# A nanobody against the helical face of a Dabb family protein

An asparagine sits near the end of a helix on this target, a Dabb family protein from Alphaproteobacteria. Its amide can both give and accept hydrogen bonds, and it lies between a glutamate and a phenylalanine, where charged surface meets hydrophobic surface.

The target sequence, which may be one domain of the protein: MSFRHITLVRFKPELTEAERLAYATAVIALHRDKGREVAAAPNVGSGPNHYDFAATVDFPDEAAFRAYIASPEHKAYVENFGKPMVDQLAVIQQII

The starting nanobody: EVQLVESGGGLVQAGGSLRLSCVASGITAATEAYAWYRQPPGNERDWVATIFLGNTFYADSVKGRFTVSRDNAKNTLYLQMNSLEPEDTATYYCWDYRHRIWGQGTLVTVSS

Here is the predicted structure of the unmutated complex.
Amino acid sequence: MSFRHITLVRFKPELTEAERLAYATAVIALHRDKGREVAAAPNVGSGPNHYDFAATVDFPDEAAFRAYIASPEHKAYVENFGKPMVDQLAVIQQII
Amino acid sequence: EVQLVESGGGLVQAGGSLRLSCVASGITAATEAYAWYRQPPGNERDWVATIFLGNTFYADSVKGRFTVSRDNAKNTLYLQMNSLEPEDTATYYCWDYRHRIWGQGTLVTVSS
Repeated sequence: MSFRHITLVRFKPELTEAERLAYATAVIALHRDKGREVAAAPNVGSGPNHYDFAATVDFPDEAAFRAYIASPEHKAYVENFGKPMVDQLAVIQQII
Repeated sequence: EVQLVESGGGLVQAGGSLRLSCVASGITAATEAYAWYRQPPGNERDWVATIFLGNTFYADSVKGRFTVSRDNAKNTLYLQMNSLEPEDTATYYCWDYRHRIWGQGTLVTVSS
């Protein structure tokens, strides 16, 4: 694995625990179905600078990441989960 | 105007099966992710199952007994419920993730 994409999510305040679980489950399934390494879990820390949830996905290279971003599956994920559920989003990509 | 309409609820004996339908129309017909929730009498609404682009996810309490599916040509979401137990008694709702819209609900009663 050589290209790591990390997403930090702060959920909209009205989201229930069940909706947060659905978000996490969808992220995991979206990437696992394509054979990508994915780790996703809620925040267990505290403080004003903490986000609610993080997902880490490893792609074989940057081209694979760009193909995912342009994919219809990514668009559907954004429209059905991202936009309705996420208040703030932060992202980083790393070479590992 | 109601854009998600559930049907197929009723009275069924424990061990039996029931298939619920949810017809999506208008803006909900274009949505790619839907869920089934249920509200047992006197309790909060609980997540049951989600379908997103052919991927299905289930609450632990229903895994192996319930199957969610969608017929895109009919804009209809289904919940096949098998091996029903009295604890499955609830009003069942469909949910549009994209627009955050509920249906009106359909009552399922499971008797022993």

Numbering is sequential along each chain, with no antibody scheme, and the asparagine is the target's N80. All structures and binding outcomes here are computed, and none has been tested by experiment. Each mutant is built on the best design so far, the incumbent, and compared with it. Substitutions are always in the nanobody.

## CDR2 and the end of CDR3

Does predicted binding survive F to R at position 52 intact? No, it weakens sharply. In CDR2, F52 rests against the target's A76, Y77 and F81, while the mutant has no reliable pose. A charged side chain is probably costly to bury in this hydrophobic patch.

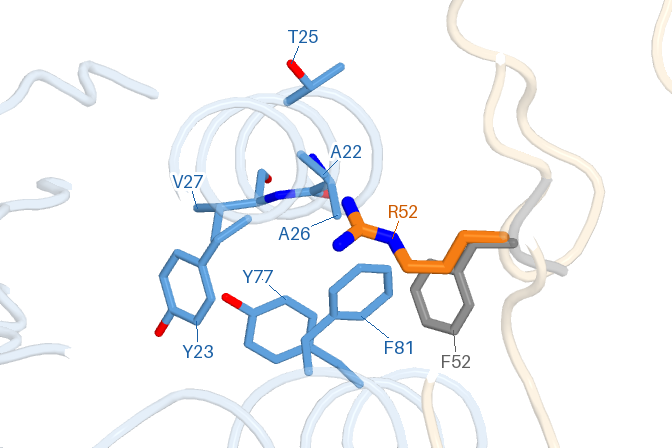
F to R at position 52, laid onto the incumbent's pose near target A26, Y77 and F81, with the old side chain gray, the new one orange and the target's residues blue. Only one of the repeated predictions is pictured each time, with dashes for its possible hydrogen bonds; the text follows the consensus of the predictions, so the two can differ.

True or false: R to Y at position 100 strengthens predicted binding. False; it gets much weaker. R100, in CDR3, forms a salt bridge with target E19 and leans on target P84. The mutant cannot be placed with confidence, plausibly because tyrosine has no charge to offer the glutamate.

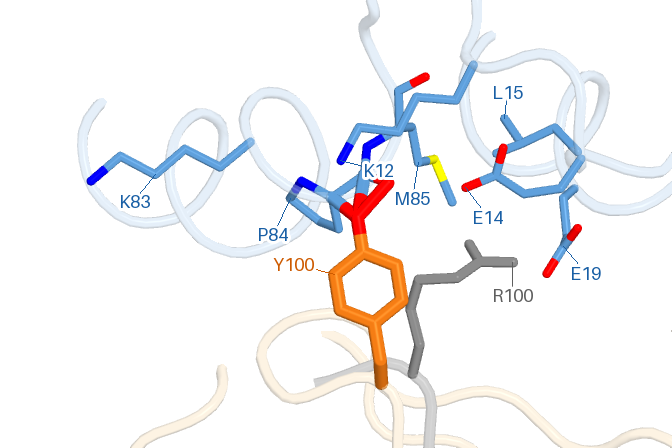
R to Y at position 100, with target L15, E19, P84 and M85.

Does Y in place of L at position 53 give the target a stronger partner? No, a weaker one is predicted. The CDR2 leucine touches target E73 and A76, whereas tyrosine touches E73 and P72. In CDR1, E32 lets go of target A76 and N80, and T31 picks up a backbone hydrogen bond to N80. The larger ring may fit less well, but these shifts single out no cause.

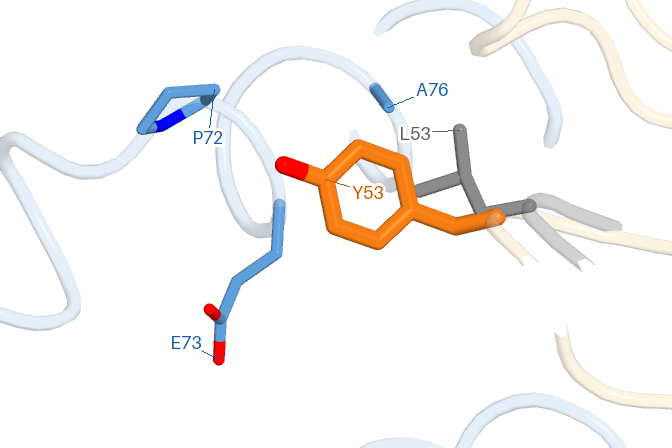
L to Y at position 53, with target P72, E73 and A76.

Is T to K at position 50 likely to improve, impair or maintain binding? It likely impairs it, and badly. T50, in CDR2, only grazes target A22, yet lysine leaves the complex without a dependable pose. There may be no room here for a long, charged side chain.

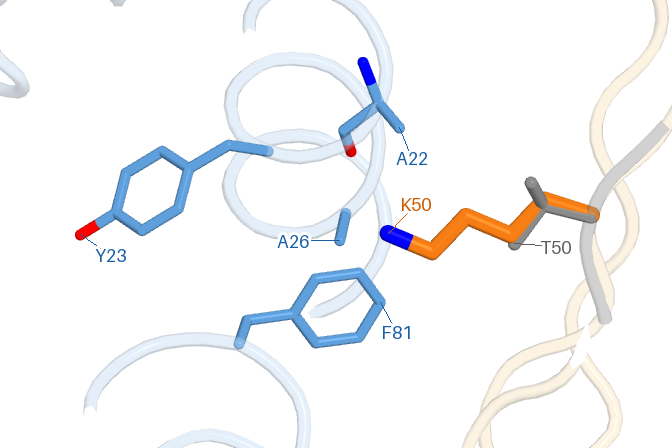
T to K at position 50, laid onto the incumbent's pose near target A22, Y23, A26 and F81.

Would skipping F to Y at position 52 mean missing a better binder? No, predicted binding declines. Tyrosine keeps the ring that meets target A76, Y77 and F81, but its placement is uncertain. The setback is smaller than with arginine, suggesting that the ring helps and the hydroxyl is unwelcome.

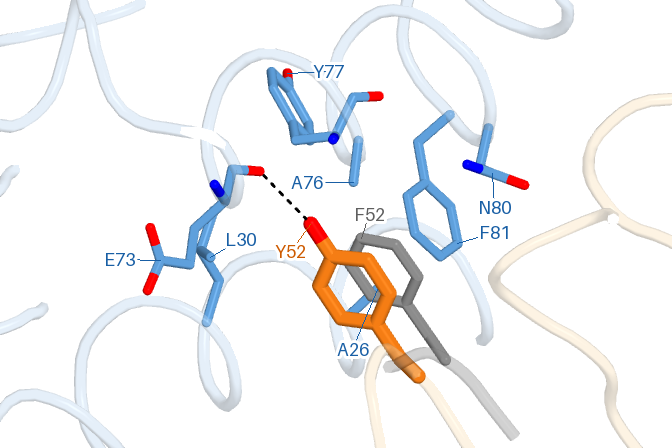
F to Y at position 52, with target L30, A76, Y77 and F81.

Does modelled binding come through F to I at position 52 intact? No, it falls steeply, and no convincing pose emerges. Isoleucine is hydrophobic, but shorter and branched. Together, the three substitutions suggest that the patch around target Y77 and F81 needs a flat, nonpolar ring.

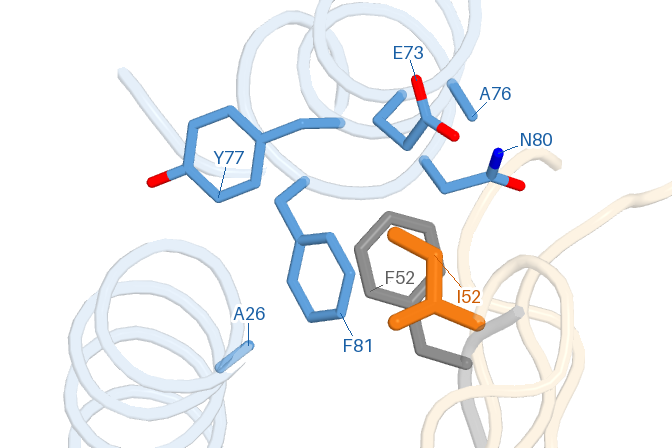
F to I at position 52, with target A76, Y77, N80 and F81.

## The polar contacts at the rim

True or false: R to K at position 98 strengthens predicted binding. True, it improves, and this mutant becomes the incumbent. Like arginine, the CDR3 lysine lies against target E79 and N80 and forms a salt bridge with E79. Elsewhere, the nanobody's E32 gives up a hydrogen bond to target N80. The contacts do not explain the gain.

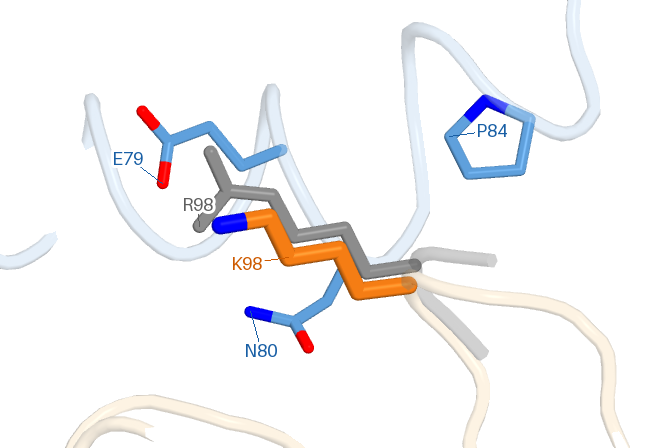
R to K at position 98, with target E79, N80 and P84.

Does A to S at position 33 make a stronger partner? No, a far weaker one in the prediction, with no settled pose. The CDR1 alanine nestles against target N80 and F81 and makes a backbone hydrogen bond to N80. Serine adds only a hydroxyl, so this spot seems intolerant of extra bulk or polarity.

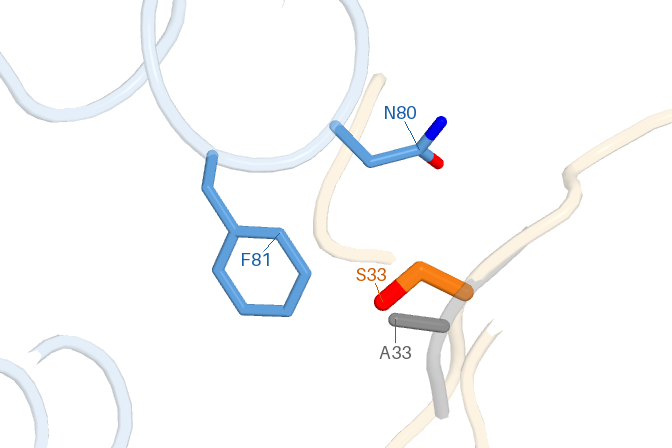
A to S at position 33, with target N80 and F81.

What is the expected effect of N to K at position 55? It likely impairs binding. The CDR2 asparagine touches target A29 and hydrogen bonds to target D33. Lysine makes a salt bridge with D33 but leaves A29. The nanobody's W47 gains contact with target A18, while its F52 loses target A26. An exposed salt bridge may not repay the looser fit of a long side chain.

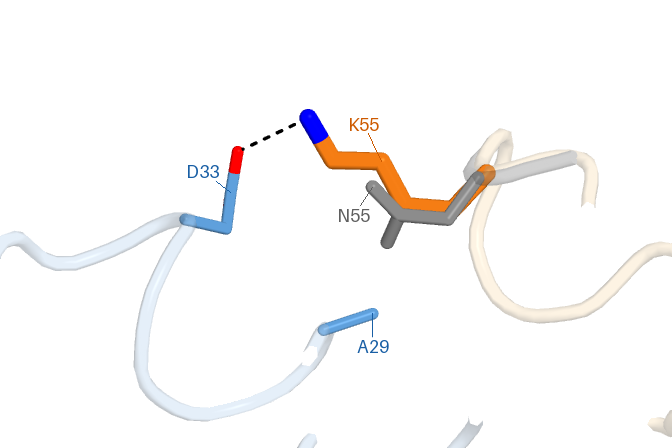
N to K at position 55, with target A29 and D33.

Would we miss a better binder by dropping the mutant with A to N at position 33, N to I at 55 and K to T at 98? No, predicted binding is far worse, and the pose is unresolved. The substitutions enlarge the residue beside target F81, remove the side chain that bonds to target D33 and take away the charge facing target E79. Any of these could be responsible.

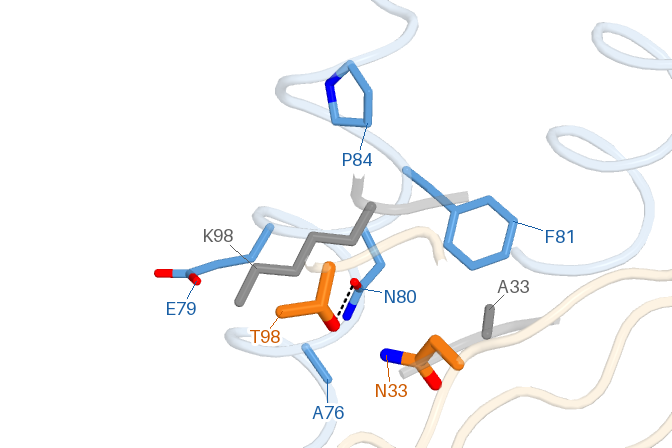
K to T at position 98 and A to N at position 33, with target E79, N80 and F81.

Does predicted binding survive N to T at position 55? Yes, and it improves, giving a new incumbent that also carries K98. Threonine keeps the hydrogen bond to target D33 and now lies against that residue instead of target A29. In the framework, Y37 reaches target E19 and W47 reaches target A18, while E32 in CDR1 regains its bond to target N80. The nanobody's F52 and Y97 lose target A26 and A22, respectively. Given the lysine result, a short hydrogen bonding side chain seems to suit this spot.

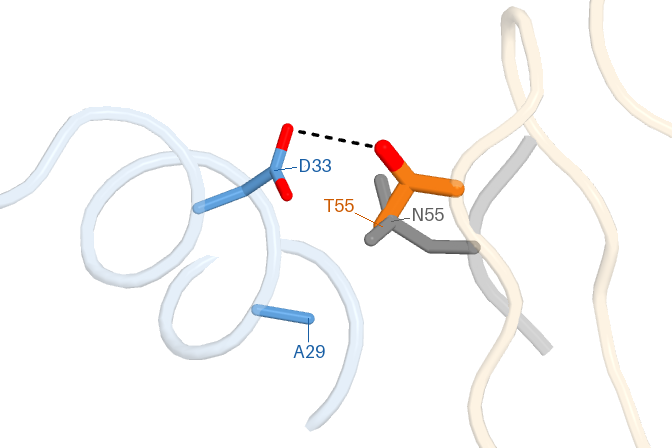
N to T at position 55, with target A29 and D33.

## The aromatic contacts and their neighbors

True or false: combining T to A at position 55, F to Y at 57 and Y to G at 97 strengthens predicted binding. False; it gets much weaker, with no trustworthy pose. In the incumbent, T55 bonds to target D33, F57 covers target T25, A26 and A29, and Y97 meets target N80, F81 and M85. Deleting the ring at 97 looks costly, but its effect cannot be separated from the others.

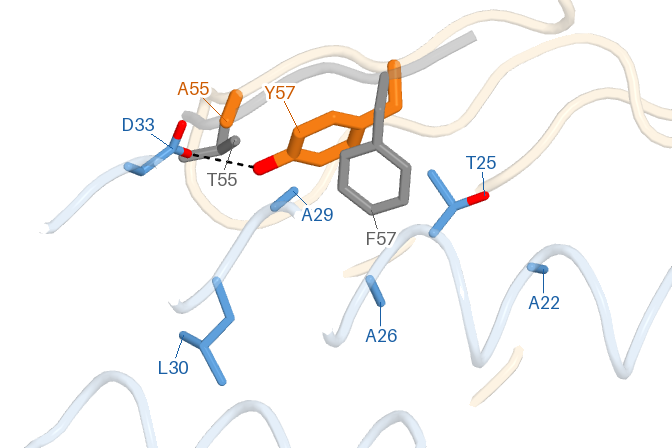
F to Y at position 57 and T to A at position 55, with target T25, A26, A29 and D33.

Does the target get a stronger partner from F to E at position 57? No, a much weaker one is expected. Of the helical surface under this CDR2 ring, glutamate retains only target T25. The nanobody's T55 and Y97 pick up target A29 and A22, and T31 replaces E32 at target N80. A carboxylate is probably a poor cover for the exposed alanines of that helix.

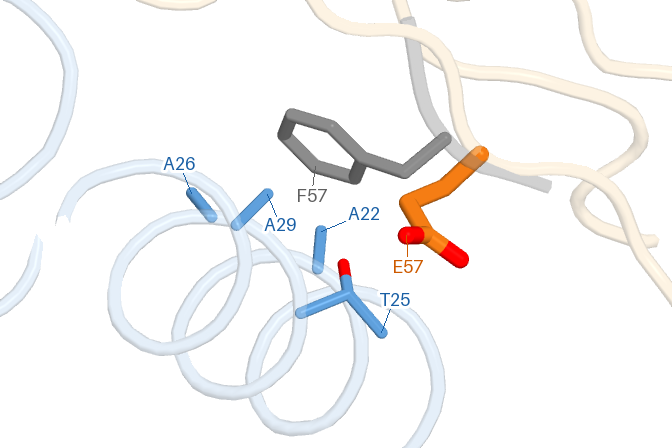
F to E at position 57, with target A22, T25, A26 and A29.

Should H to R at position 99 improve, impair or maintain binding? It likely improves it, and R99 joins the incumbent. Neither side chain makes lasting contact with the target from this CDR3 position. Elsewhere, T55 gains target L30, and T31 makes a backbone hydrogen bond to target N80 as E32 releases N80 and A76. That CDR1 exchange also appears in weaker mutants, so it cannot explain the gain by itself. The effect is presumably indirect.

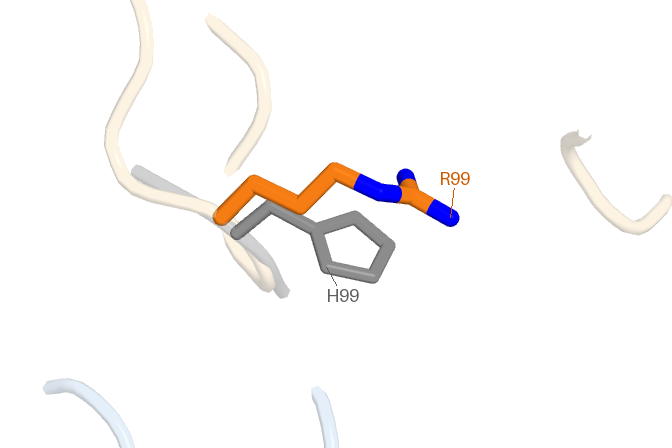
H to R at position 99, with no target residue close enough to be drawn.

## CDR1 and the flanks of the site

Would leaving out the mutant with A to S at position 29, E to D at 32 and Y to R at 34 cost us a better binder? Yes, it is predicted to bind better, and all three CDR1 substitutions carry forward. Positions 29 and 34 have no persistent target contact before or after, and either acid at 32 merely brushes target N80. The contacts reveal no reason for the gain, and no single substitution can take the credit.

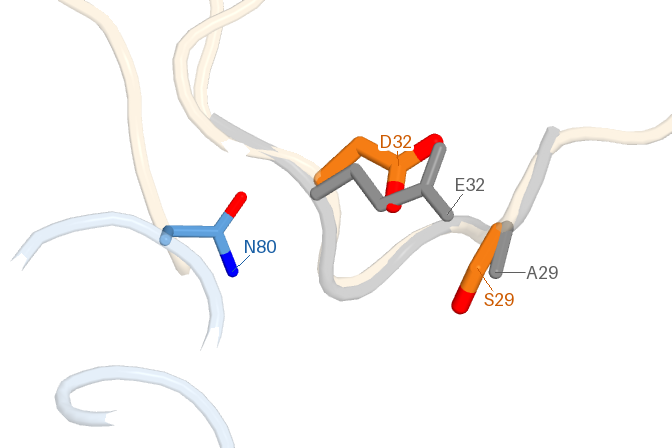
E to D at position 32 and A to S at position 29, with target N80.

Does modelled binding withstand T to W at position 31, D to K at 32 and A to N at 33 together? No, it weakens greatly and the pose becomes uncertain. This stretch of CDR1 holds target N80 through backbone hydrogen bonds from T31 and A33. Larger side chains may crowd it, consistent with serine at 33, though this mutant cannot apportion the blame.

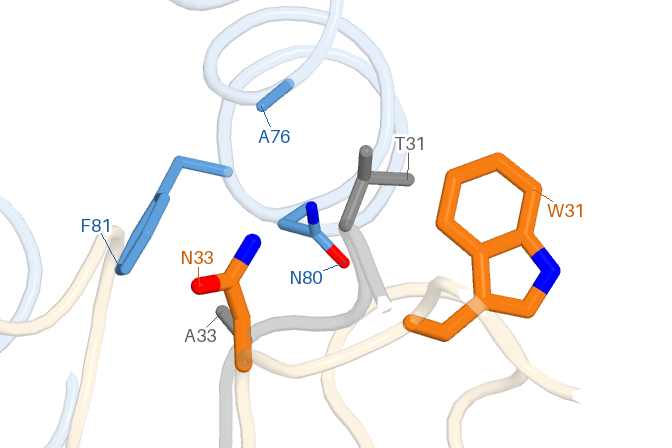
A to N at position 33 and T to W at position 31, with target A76, N80 and F81.

True or false: F to D at position 57 strengthens predicted binding. False; it drops a long way. Like glutamate, aspartate keeps target T25 but loses A26 and A29. The nanobody's L53 gains target A76, but its Y37 comes away from target E19 and its W47 from target A18 and L21. Both acids suggest that this helix prefers a broad nonpolar partner.

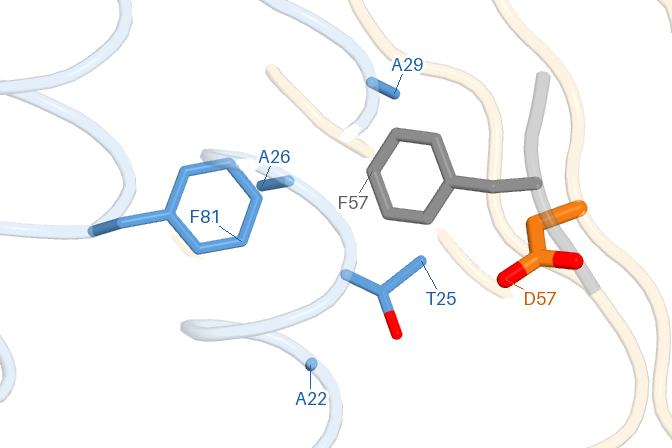
F to D at position 57, with target A22, T25, A26 and A29.

Does R to I at position 100 yield a stronger partner? No, the computed partner is far weaker. Isoleucine still touches target P84, but the salt bridge to target E19 is gone. The nanobody's Y37 gains a hydrogen bond to the backbone of target A18 and its L53 reaches target A76, while W47 and T55 lose target A18 and L30. As with tyrosine, the missing charge is the likeliest explanation.

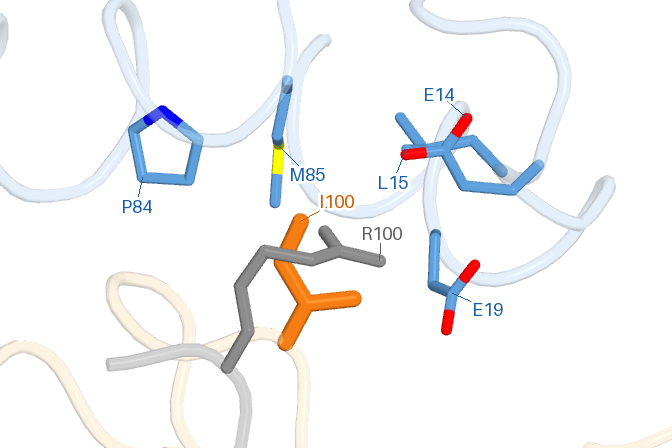
R to I at position 100, with target L15, E19, P84 and M85.

Is D to K at position 32, on its own, expected to improve, impair or maintain binding? It likely impairs it severely. Aspartate only skims target N80, whereas lysine settles against target A76, as does the nanobody's L53. Meanwhile, T31 loses its backbone hydrogen bond to target N80, and W47 loses target A22 and T25. Reversing the charge may shift the loop and tilt the nanobody.

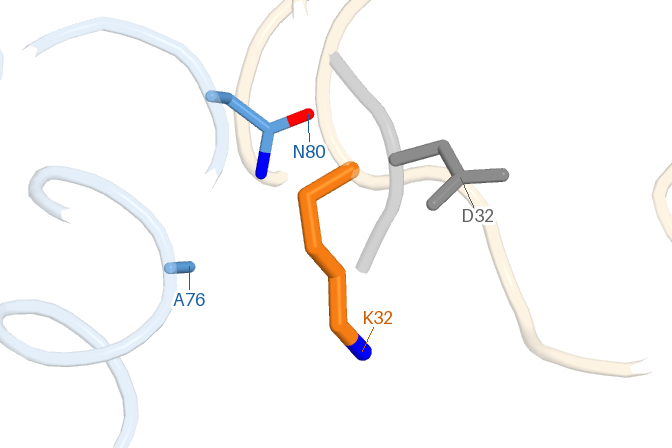
D to K at position 32, with target A76 and N80.

## What this target wants

The best design overall carries S29, D32, R34, T55, K98 and R99. It is predicted to bind far better than the starting nanobody, with a confidently modelled interface.

Its sequence: EVQLVESGGGLVQAGGSLRLSCVASGITSATDARAWYRQPPGNERDWVATIFLGTTFYADSVKGRFTVSRDNAKNTLYLQMNSLEPEDTATYYCWDYKRRIWGQGTLVTVSS

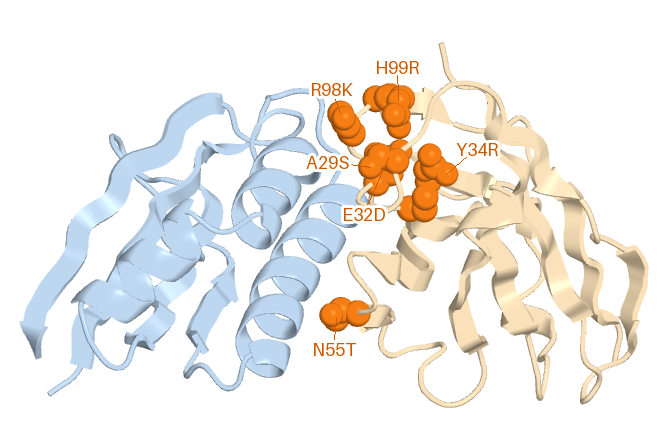
The whole final complex, with the target pale blue, the nanobody pale orange and the side chains that differ from the start as orange spheres.

The predictions favor a hydrophobic center. The nanobody's F52 meets target L30, A76, Y77, N80 and F81, and its F57 covers target T25, A26 and A29. Keep both as phenylalanine, avoiding charge at either and isoleucine or tyrosine at 52. The nanobody's Y37, W47 and Y97 extend this surface, though none is tested alone.

Around target N80, the models favor backbone hydrogen bonds from T31 and A33, with alanine at 33 and an acid rather than lysine at 32. In CDR2, they prefer threonine to lysine at 50 and leucine to tyrosine at 53.

At the rim, they favor arginine at 100 for target E19, a short hydrogen bonding residue such as threonine at 55 for target D33, and lysine at 98. That lysine touches target N80 in the final model but no longer shows its salt bridge to E79. Arginine at 99 and the combined S29, D32 and R34 are favored too, despite little direct contact. Avoid removing the charge at 100, and do not assume that every target acid calls for a lysine: at 55, the new salt bridge comes with weaker predicted binding.